The target is dTTP/UTP pyrophosphatase from Methanosarcinaceae.

Target sequence: MERIILASASPRRKELLKMLTGDRFQVFTSSYDEGTAQKSDPAELVTRNSLGKAREVARHFNDGVIISADTVVLCREEILGKPDNAAMAKGMLRKVSGQQVQAITGITVLDVSRNREITRHEITNLWIKQLSEEDVESYVNSGEPFGKAGAFAVQGKGALFVERIEGDFFNAVGLPLFRLGRMLKEMGIQL

Starting nanobody, numbered sequentially along the chain: QVQLVESGGGSVQAGGSLRLSCAASGQTSDLSAMGWFRQAPGKEREGVAALIRITGTTYYADSVKGRFTVSLDNAKNTVYLQMNSLKPEDTALYYCAAAPVVDTGGINWDNFNYWGQGTQVTVSA

Backbone model:
């Protein structure tokens, strides 16, 4: 059985990976500088970031399989990352209000001892209801927007805002499990 | 479930140029690298040129460096091989190929699992 390393501090990605592996992985957070979010094609941005994270973590190990991910929300051609403060979170929520948005995740699987890697992306479409100012204020005050691309979570209180999901639900949470499973199979990695 | 279709082969005199094209279709998002191999009569198939889609990094066999250029049009899922200063030794059946997995150190020609039908290039003295 191969040692699995999740290159992410995200609690949601930890829980999602547990669905595939149980507790048979360790976390090692990347120090990779993710760069500027606003100038790239979203798929290129998240794939570049996930690859950079995986390669940075790989330097600390002589074997094992590294799984990394990076997620943004695309709304009307604007890339929305994670909010730094309440004002930013409210601004992001007002932008996604009443819109169709895309959760776009880059995923990398890197096998250290075999010196092999693959990087892919996944896209999930989300329809957000019209948000009242009360919706925005109370949701930001709950604290849930922080750490979430686009300032909302599809799993949690933010579920009340998501009218429809098209695509991989787990991608919208933070880690596209179906695509990850296919990537692991392509790499010859047994879970 | 990836299909690769080559075009652009033909006959040319030594010193001439040809440009090969390879259109990819199907589940092309599953491809990490694309490139070209060739097989001359009586010889084993060899890697010629390849690129990694995410980084754009290119790789060439020593025998073609400086003469051949590989490039990719991501919008069309099409990889090209520009072949300049052709020699009779370049005569071969040229295959487009693609790899779902790459090595972290670069191109490993053994990782190429998808193949086109091949297009003939003939270079006369």
């Amino acid at each position: 059985m191969e040692r699995i390393i999740l290159a992410s501090a995200s609690p949601r990605r930890k829980e999602l990976l547990k669905m595939l592996t149980g507790d048979r992985f360790q976390v090692f957070t990347s120090s990779y500088d993710e760069g500027t979010a606003q100038k790239s094609d979203p798929a290129e941005l998240v794939t570049r970031n996930s690859l950079g994270k995986a390669r940075e973590v790989a330097r600390h190990f002589n074997d094992g399989v590294i799984i990394s991910a990076d997620t943004v929300v695309l709304c009307r051609e604007e890339i929305l990352g994670k909010p730094d403060n309440a004002a930013m979170a409210k601004g992001m929520l007002r932008k996604v209000s009443g819109q169709q948005v895309q959760a776009i995740t880059g995923i990398t699987v890197l096998d250290v001892s075999r010196n092999r890697e693959i990087t892919r992306h996944e896209i999930t479409n989300l329809w957000i209801k019209q948000l009242s100012e009360e919706d925005v204020e109370s949701y930001v005050n709950s604290g849930e927007p922080f750490g979430k691309a686009g300032a909302f979570a599809v799993q949690g209180k933010g579920a009340l805002f998501v009218e429809r999901i098209e695509g991989d639900f787990f991608n919208a949470v933070g880690l596209p499990l179906f695509r990850l499973g296919r990537m692991l199979k392509e790499m010859g990695i047994q879970l | 479930q990836v299909q690769l279709v080559e075009s652009g082969g033909g006959s040319v005199q030594a010193g001439g140029s040809l440009r090969l094209s390879c259109a990819a279709s199907g589940q092309t998002s599953d491809l990490s690298a694309m490139g070209w191999f060739r097989q001359a009569p009586g010889k084993e198939r060899e890697g010629v040129a390849a690129l990694i889609r995410i980084t754009g990094t290119t790789y060439y066999a020593d025998s073609v460096k400086g003469r051949f250029t590989v490039s990719l049009d991501n919008a069309k899922n099409t990889v090209y091989l520009q072949m300049n200063s052709l020699k009779p030794e370049d005569t071969a059946l040229y295959y487009c190929a693609a790899a779902p997995v790459v090595d972290t150190g670069g191109i490993n020609w053994d990782n190429f699992n998808y193949w086109g039908q091949g297009t003939q290039v003939t270079v006369s003295a």

All structures and binding changes described here come from computational prediction, and none has been measured in the laboratory.

## Step 1: V101I/D103P

In the binder's CDR3, V101 rests against target R116, I118 and M187, while D103 only grazes target N115 and R116. Predicted affinity for V101I/D103P falls far below that of the starting sequence. No reliable pose emerges. Proline may distort the loop between V102 and T104, which both pair with the target's backbone, but this step cannot separate the two changes.

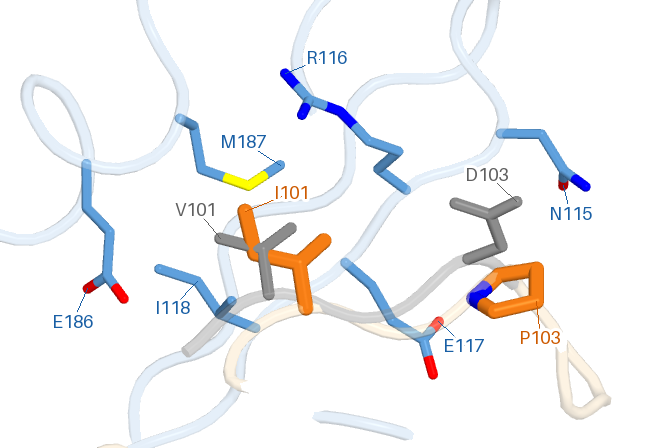
V101I/D103P near target N115 to I118, E186 and M187, with old side chains gray, new ones orange and target residues blue. Throughout, dashed lines are the polar contacts of just the one model drawn; only those that persist from model to model count as bonds in the text.

## Step 2: S32Q/D103I

Binder S32, in CDR1, hydrogen-bonds to target R120, and D103 lies at the edge of the interface. According to the prediction, S32Q/D103I binds far worse than the parent sequence. The model cannot place it with confidence. Glutamine may be too long for the serine's site, or the loop may need D103 despite its sparse contacts.

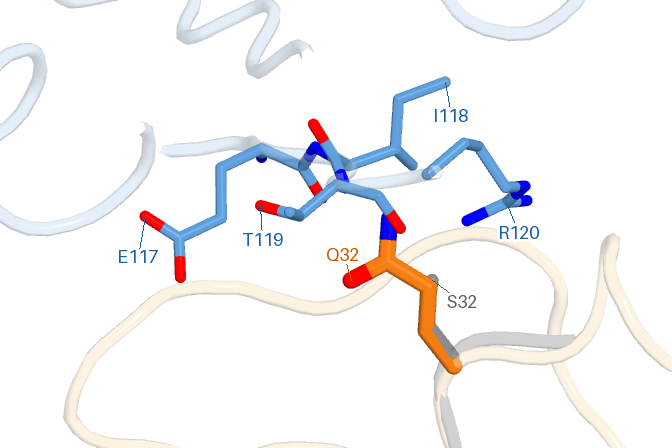
S32Q overlaid on the parent pose, beside target E117, I118, T119 and R120.

## Step 3: S32T/V102L

This step pairs another change at S32 with one at binder V102, whose backbone hydrogen-bonds to that of target E117. With S32T/V102L in place, the target is expected to be engaged far more weakly than by the parent sequence. The binding mode is uncertain, leaving no contacts to explain why two such conservative changes cost so much.

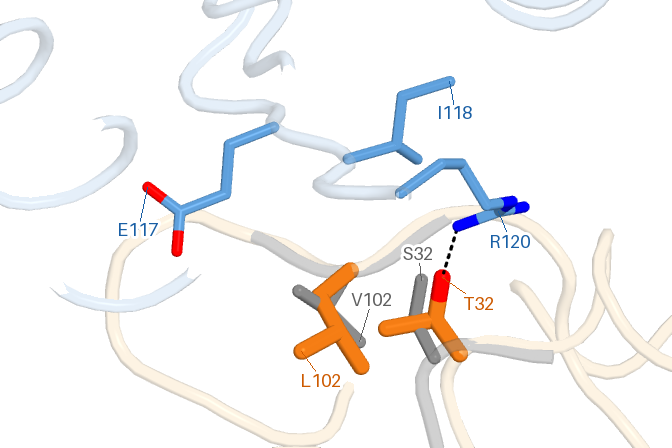
S32T/V102L with target E117, I118 and R120.

## Step 4: S29N/G105R

Binder S29 makes a backbone hydrogen bond to target R120, and G105 in CDR3 scarcely reaches target N115. Status of S29N/G105R: predicted affinity improves, and the variant becomes the parent sequence.

N29 keeps the backbone bond and adds hydrogen bonds to target H121, including its backbone, while R105 lies against target N115. Binder V102 and T104 gain packing on target E117 and R116, respectively, although binder Q27 loses its bond to target R182. Both ends of the contacted target strand appear better held, and either change could be responsible.

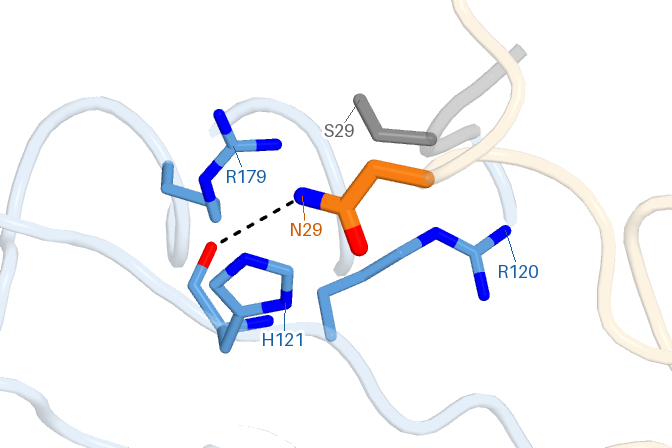
S29N with target R120, H121 and R179.

## Step 5: D30L/S32M

Binder D30 forms salt bridges with target R120, R179 and R182 and a backbone bond to R120, the arginine that S32 also contacts. The D30L/S32M variant is predicted to bind far worse than the parent sequence. It has no dependable pose. Two hydrophobic side chains probably leave this arginine cluster without its polar partners.

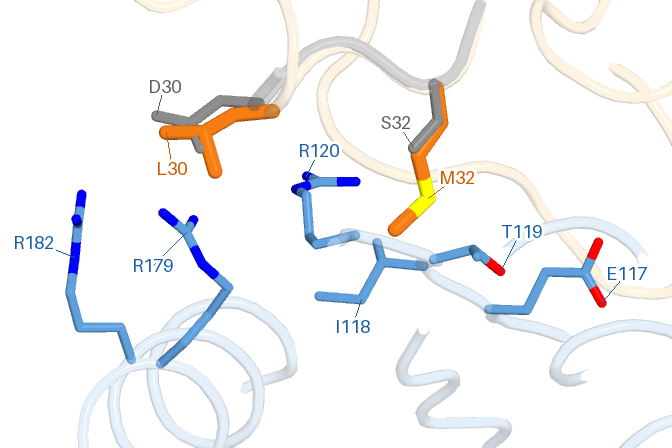
D30L/S32M overlaid on the parent pose, with target E117 to R120, R179 and R182.

## Step 6: N29Y/T104P

Binder N29 bonds to target R120 and H121. T104 packs against target L110, N115, R116 and E117 and hydrogen-bonds to N115, partly backbone to backbone. With N29Y/T104P in place, modelled engagement is far poorer than for the parent sequence. No convincing complex forms. Proline lacks both a backbone NH and threonine's hydroxyl, and tyrosine cannot mimic asparagine's amide, so both anchors may suffer.

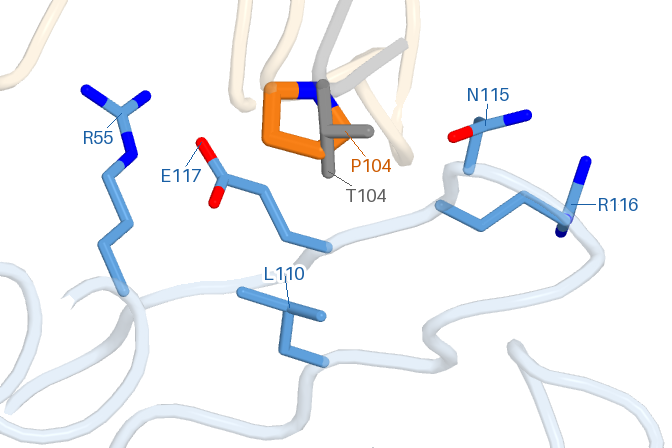
T104P with target R55, L110, N115, R116 and E117.

## Step 7: I54V/N111Y

Binder I54, in CDR2, sits against target T47, L51 and T119, whereas N111 in CDR3 has no lasting contact. Status of I54V/N111Y: predicted affinity is about level with that of the parent sequence, which is retained. V54 reaches the same residues, and Y111 both packs against and hydrogen-bonds to target R116. The new contact may add little, or may offset a small loss from the shorter valine.

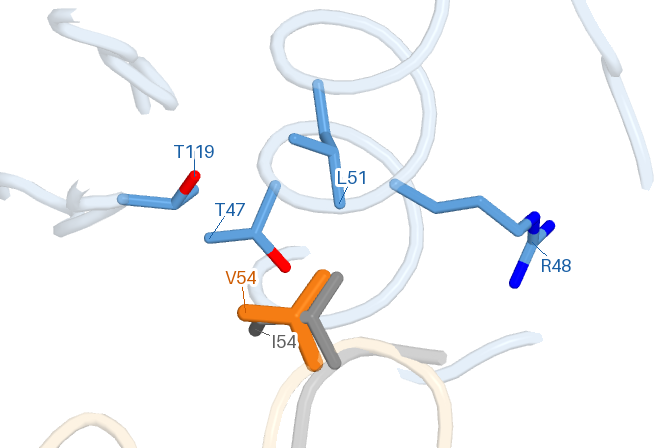
I54V with target T47, R48, L51 and T119.

## Step 8: V101I

The change at binder V101, which contacts target R116, I118 and M187, is now made alone. According to the prediction, V101I binds better than the parent sequence, and it is carried forward.

I101 keeps those contacts and extends to target E186, suggesting that the extra carbon fills spare room between strand and helix. Binder I54 gains contact with target R48, and binder N29 packs against target H121 while losing its backbone bond to R120. In hindsight, D103P is the likelier cause of the loss in step 1.

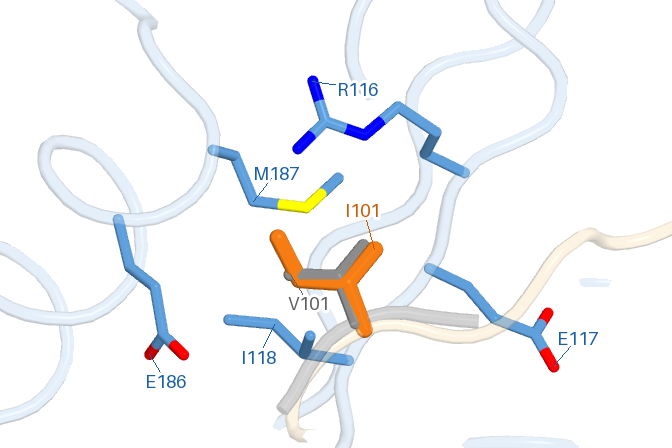
V101I with target R116, E117, I118, E186 and M187.

## Step 9: I52Y/T55E

In CDR2, binder I52 makes no consistent contact, and T55 only brushes target L51 and R55. With I52Y/T55E in place, the target is predicted to be engaged better than by the parent sequence, and both changes are kept.

Binder E55 lies against target L51 and R55 and forms a salt bridge with the arginine, which Y52 just reaches. Binder T104 and R105 also gain backbone hydrogen bonds to target N115. The charge pair is the most plausible source of the gain, although it is not tested alone.

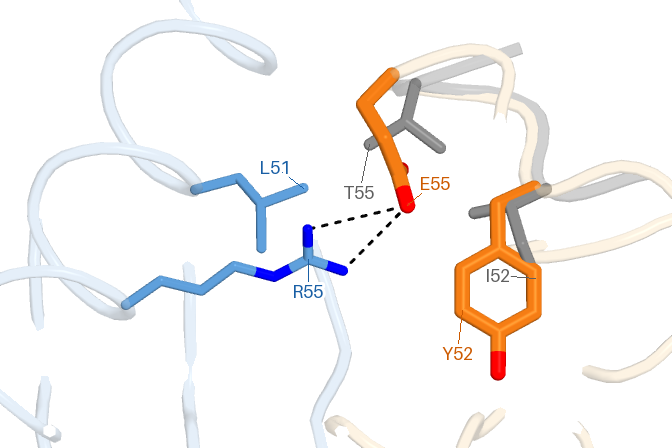
I52Y/T55E with target L51 and R55.

## Step 10: P100A/I101L

Binder P100 bonds through its backbone to target R120, and I101 contacts target R116, I118, E186 and M187. Status of P100A/I101L: computed affinity drops far below that of the parent sequence. A100 preserves the backbone bond, but L101 touches only R116. The site seems to suit a β-branched side chain, although losing proline's rigidity could also displace the loop.

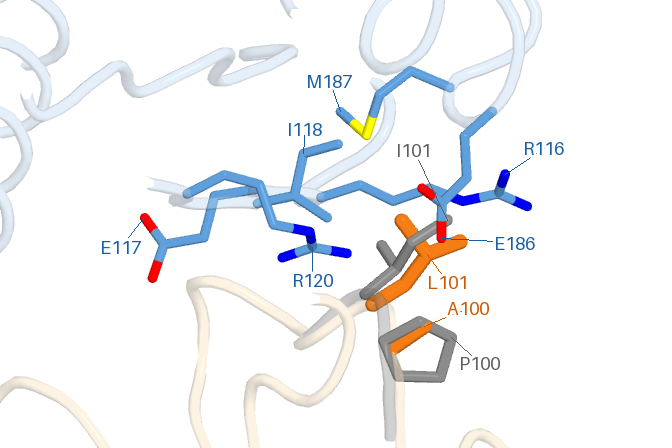
P100A/I101L with target R116, E117, I118, R120, E186 and M187.

## Step 11: P100E

Binder P100, with its backbone bond to target R120, is now changed alone. The model has P100E binding far worse than the parent sequence. E100 only skims target E117, I118 and R120, forming neither that bond nor a salt bridge. Binder I101 loses target E186, and binder T104 and R105 each lose a backbone bond to target N115. These losses along CDR3 suggest that proline helps set the loop's shape.

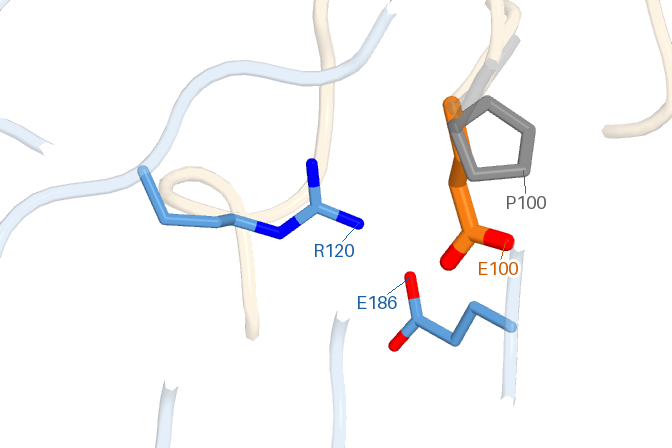
P100E with target R120 and E186.

## Step 12: V102R

Binder V102 packs against target E117 and pairs with its backbone. With V102R in place, predicted engagement is weaker than for the parent sequence.

R102 keeps both interactions and adds a salt bridge to E117, but it also approaches the like charge of target R55. Binder D30 regains a salt bridge to target R179, while S32 loses its bond to target R120, and T104 and R105 each lose a backbone bond to target N115. Repulsion and added bulk probably outweigh the new charge pairs.

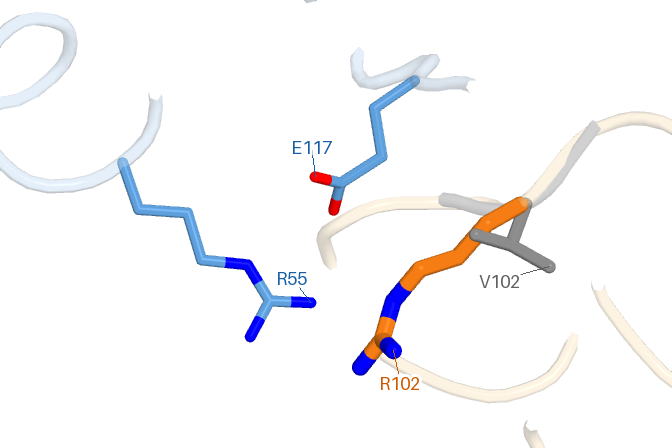
V102R with target R55 and E117.

## Step 13: I101V

Binder I101, which touches target R116, I118, E186 and M187, reverts to valine. Status of I101V: predicted affinity is lower than for the parent sequence. Contact with E186 disappears, as does a backbone bond from binder T104 to target N115. This mirrors step 8 and supports the idea that isoleucine fills the site more completely.

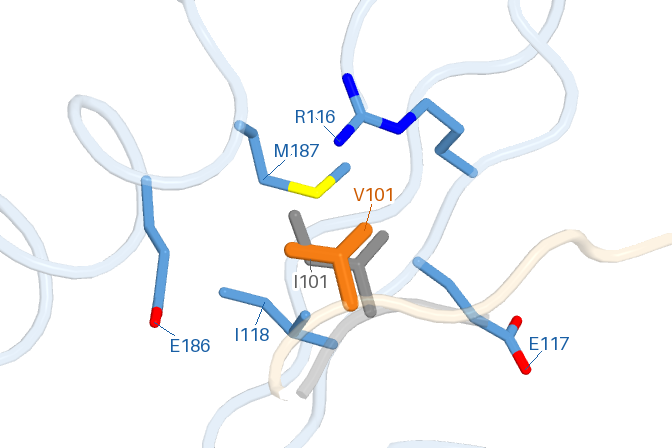
I101V with target R116, E117, I118, E186 and M187.

## Step 14: L31I/S32N

In CDR1, binder L31 has no stable contact, and S32 hydrogen-bonds to target R120. According to the prediction, L31I/S32N binds better than the parent sequence and replaces it.

N32 retains the R120 bond, adds one to the backbone of target T119 and packs against target I118. I31 makes only glancing contact with R120, and binder T104 and R105 each give up a backbone bond to target N115. The contacts point to asparagine, whose short amide seems to fit this strand well, though neither change is isolated.

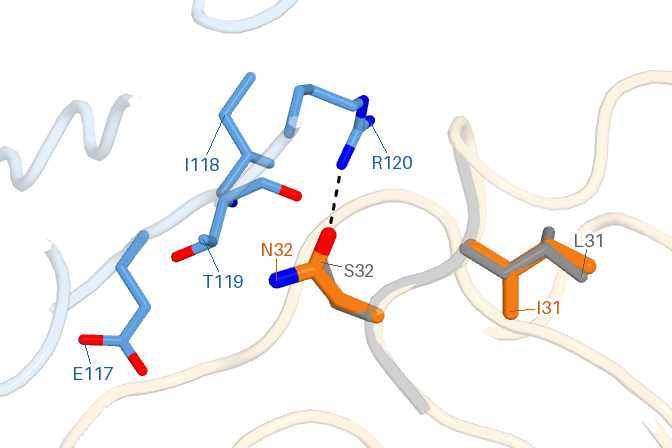
L31I/S32N with target E117, I118, T119 and R120.

## Step 15: N29S/I101V

Binder N29 packs against target R120 and H121 and hydrogen-bonds to H121, while I101 reaches target R116, I118, E186 and M187. With both reverted in N29S/I101V, the target is expected to be engaged far less well than by the parent sequence. S29 hardly meets target T119, R120 and H121, and V101 again misses E186. The drop exceeds that for I101V alone, suggesting that N29 matters too, although the parent sequences differ.

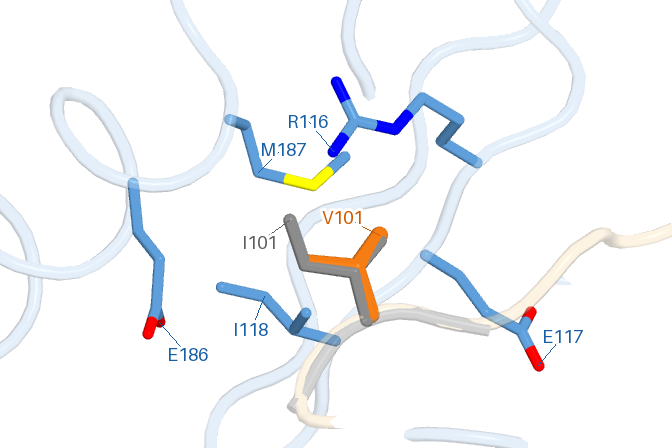
I101V shown against target R116, E117, I118, E186 and M187.

## Step 16: E55W/V102H

Binder E55 contacts target L51 and forms a salt bridge with target R55, while V102 lies along target E117. Status of E55W/V102H: modelled affinity is diminished relative to the parent sequence.

W55 spreads over target R48, L51, G52 and R55, and H102 keeps valine's contacts. Binder Y52 gains packing on target L51 and a hydrogen bond to target E117, but binder I101 loses target E186. Broader contact apparently fails to make up for the lost salt bridge, or for extra bulk at position 102.

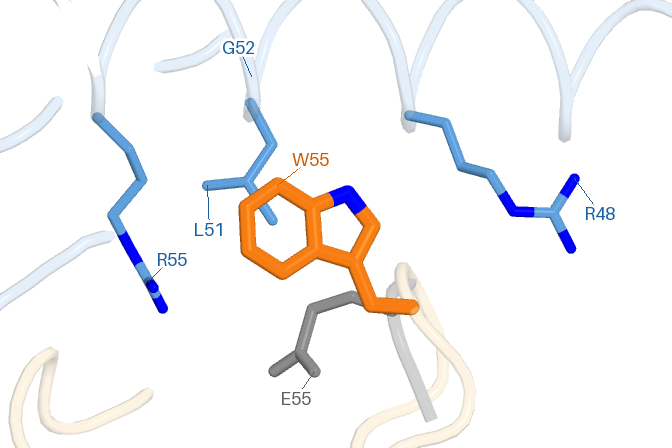
E55W with target R48, L51, G52 and R55.

## Step 17: D30P

Binder D30 holds target R120 through a salt bridge and a backbone hydrogen bond. D30P is predicted to bind far worse than the parent sequence. P30 makes neither interaction, and packing is lost between binder N29, N32 and E55 and target R120, I118 and R55, respectively. Removing the charge and constraining the backbone probably both unsettle CDR1.

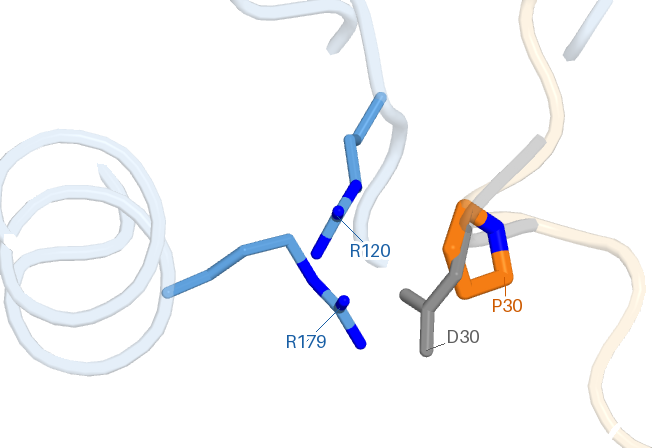
D30P with target R120 and R179.

## Step 18: N32I/E55R

Binder N32 contacts target I118, T119 and R120, and binder E55 rests on target L51 and pairs with target R55. With N32I/E55R in place, predicted engagement is far weaker than for the parent sequence. No trustworthy pose is found. Isoleucine cannot make asparagine's side-chain hydrogen bonds, and the new arginine would face a like charge, so either change could be damaging.

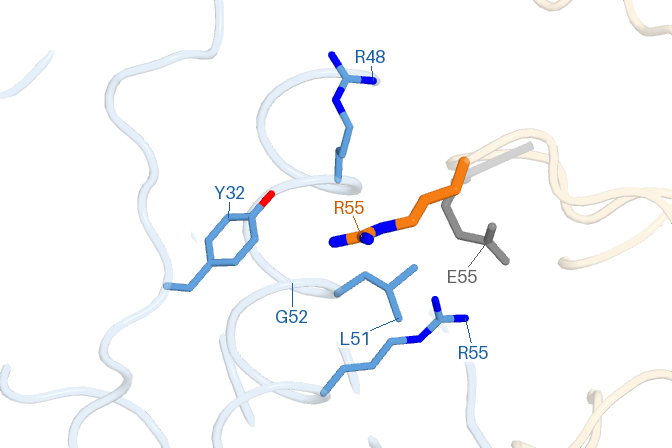
E55R overlaid on the parent pose, with target Y32, R48, L51, G52 and R55.

## Final design and target preferences

The best design is that of step 14, carrying S29N/L31I/S32N/I52Y/T55E/V101I/G105R. Its interface is modelled with confidence, and its predicted binding is far better than that of the starting nanobody.

Final sequence: QVQLVESGGGSVQAGGSLRLSCAASGQTNDINAMGWFRQAPGKEREGVAALYRIEGTTYYADSVKGRFTVSLDNAKNTVYLQMNSLKPEDTALYYCAAAPIVDTRGINWDNFNYWGQGTQVTVSA

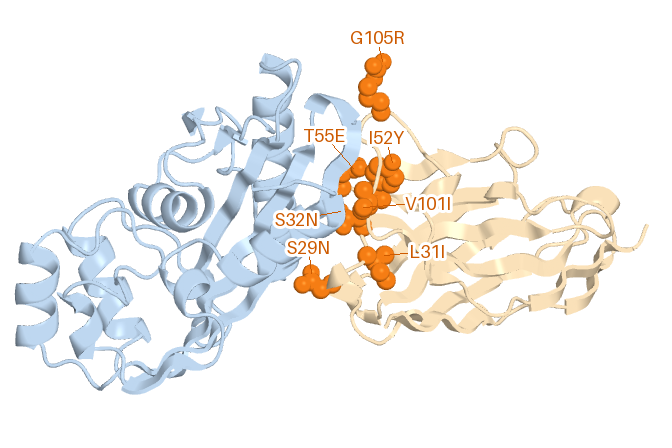
The final complex, with the target pale blue, the binder pale orange and side chains that differ from the start as orange spheres.

The predictions favor a binder that follows the target strand from N115 to H121 and touches the helices on either side. In CDR1, they favor short polar side chains: N29 for target H121, acidic D30 for target R120, and N32 for target T119 and R120. In CDR2, they favor an aliphatic residue at position 54, against target T47, L51 and T119, and an acidic one at 55, opposite target R55. Framework N74 adds a contact with target E44.

In CDR3, the predictions favor proline at position 100 and isoleucine at 101, against target R116, I118, E186 and M187. Compact V102 and T104 pair with the backbone of target E117 and N115, with binder R105 alongside.

Variants with proline at binder position 30, 103 or 104, larger residues at 102, or no acid at 30 all fare worse, as do those that replace E55, though many carry a second change. Positive charge near target R55 appears best avoided, and added contacts alone do not ensure better predicted binding.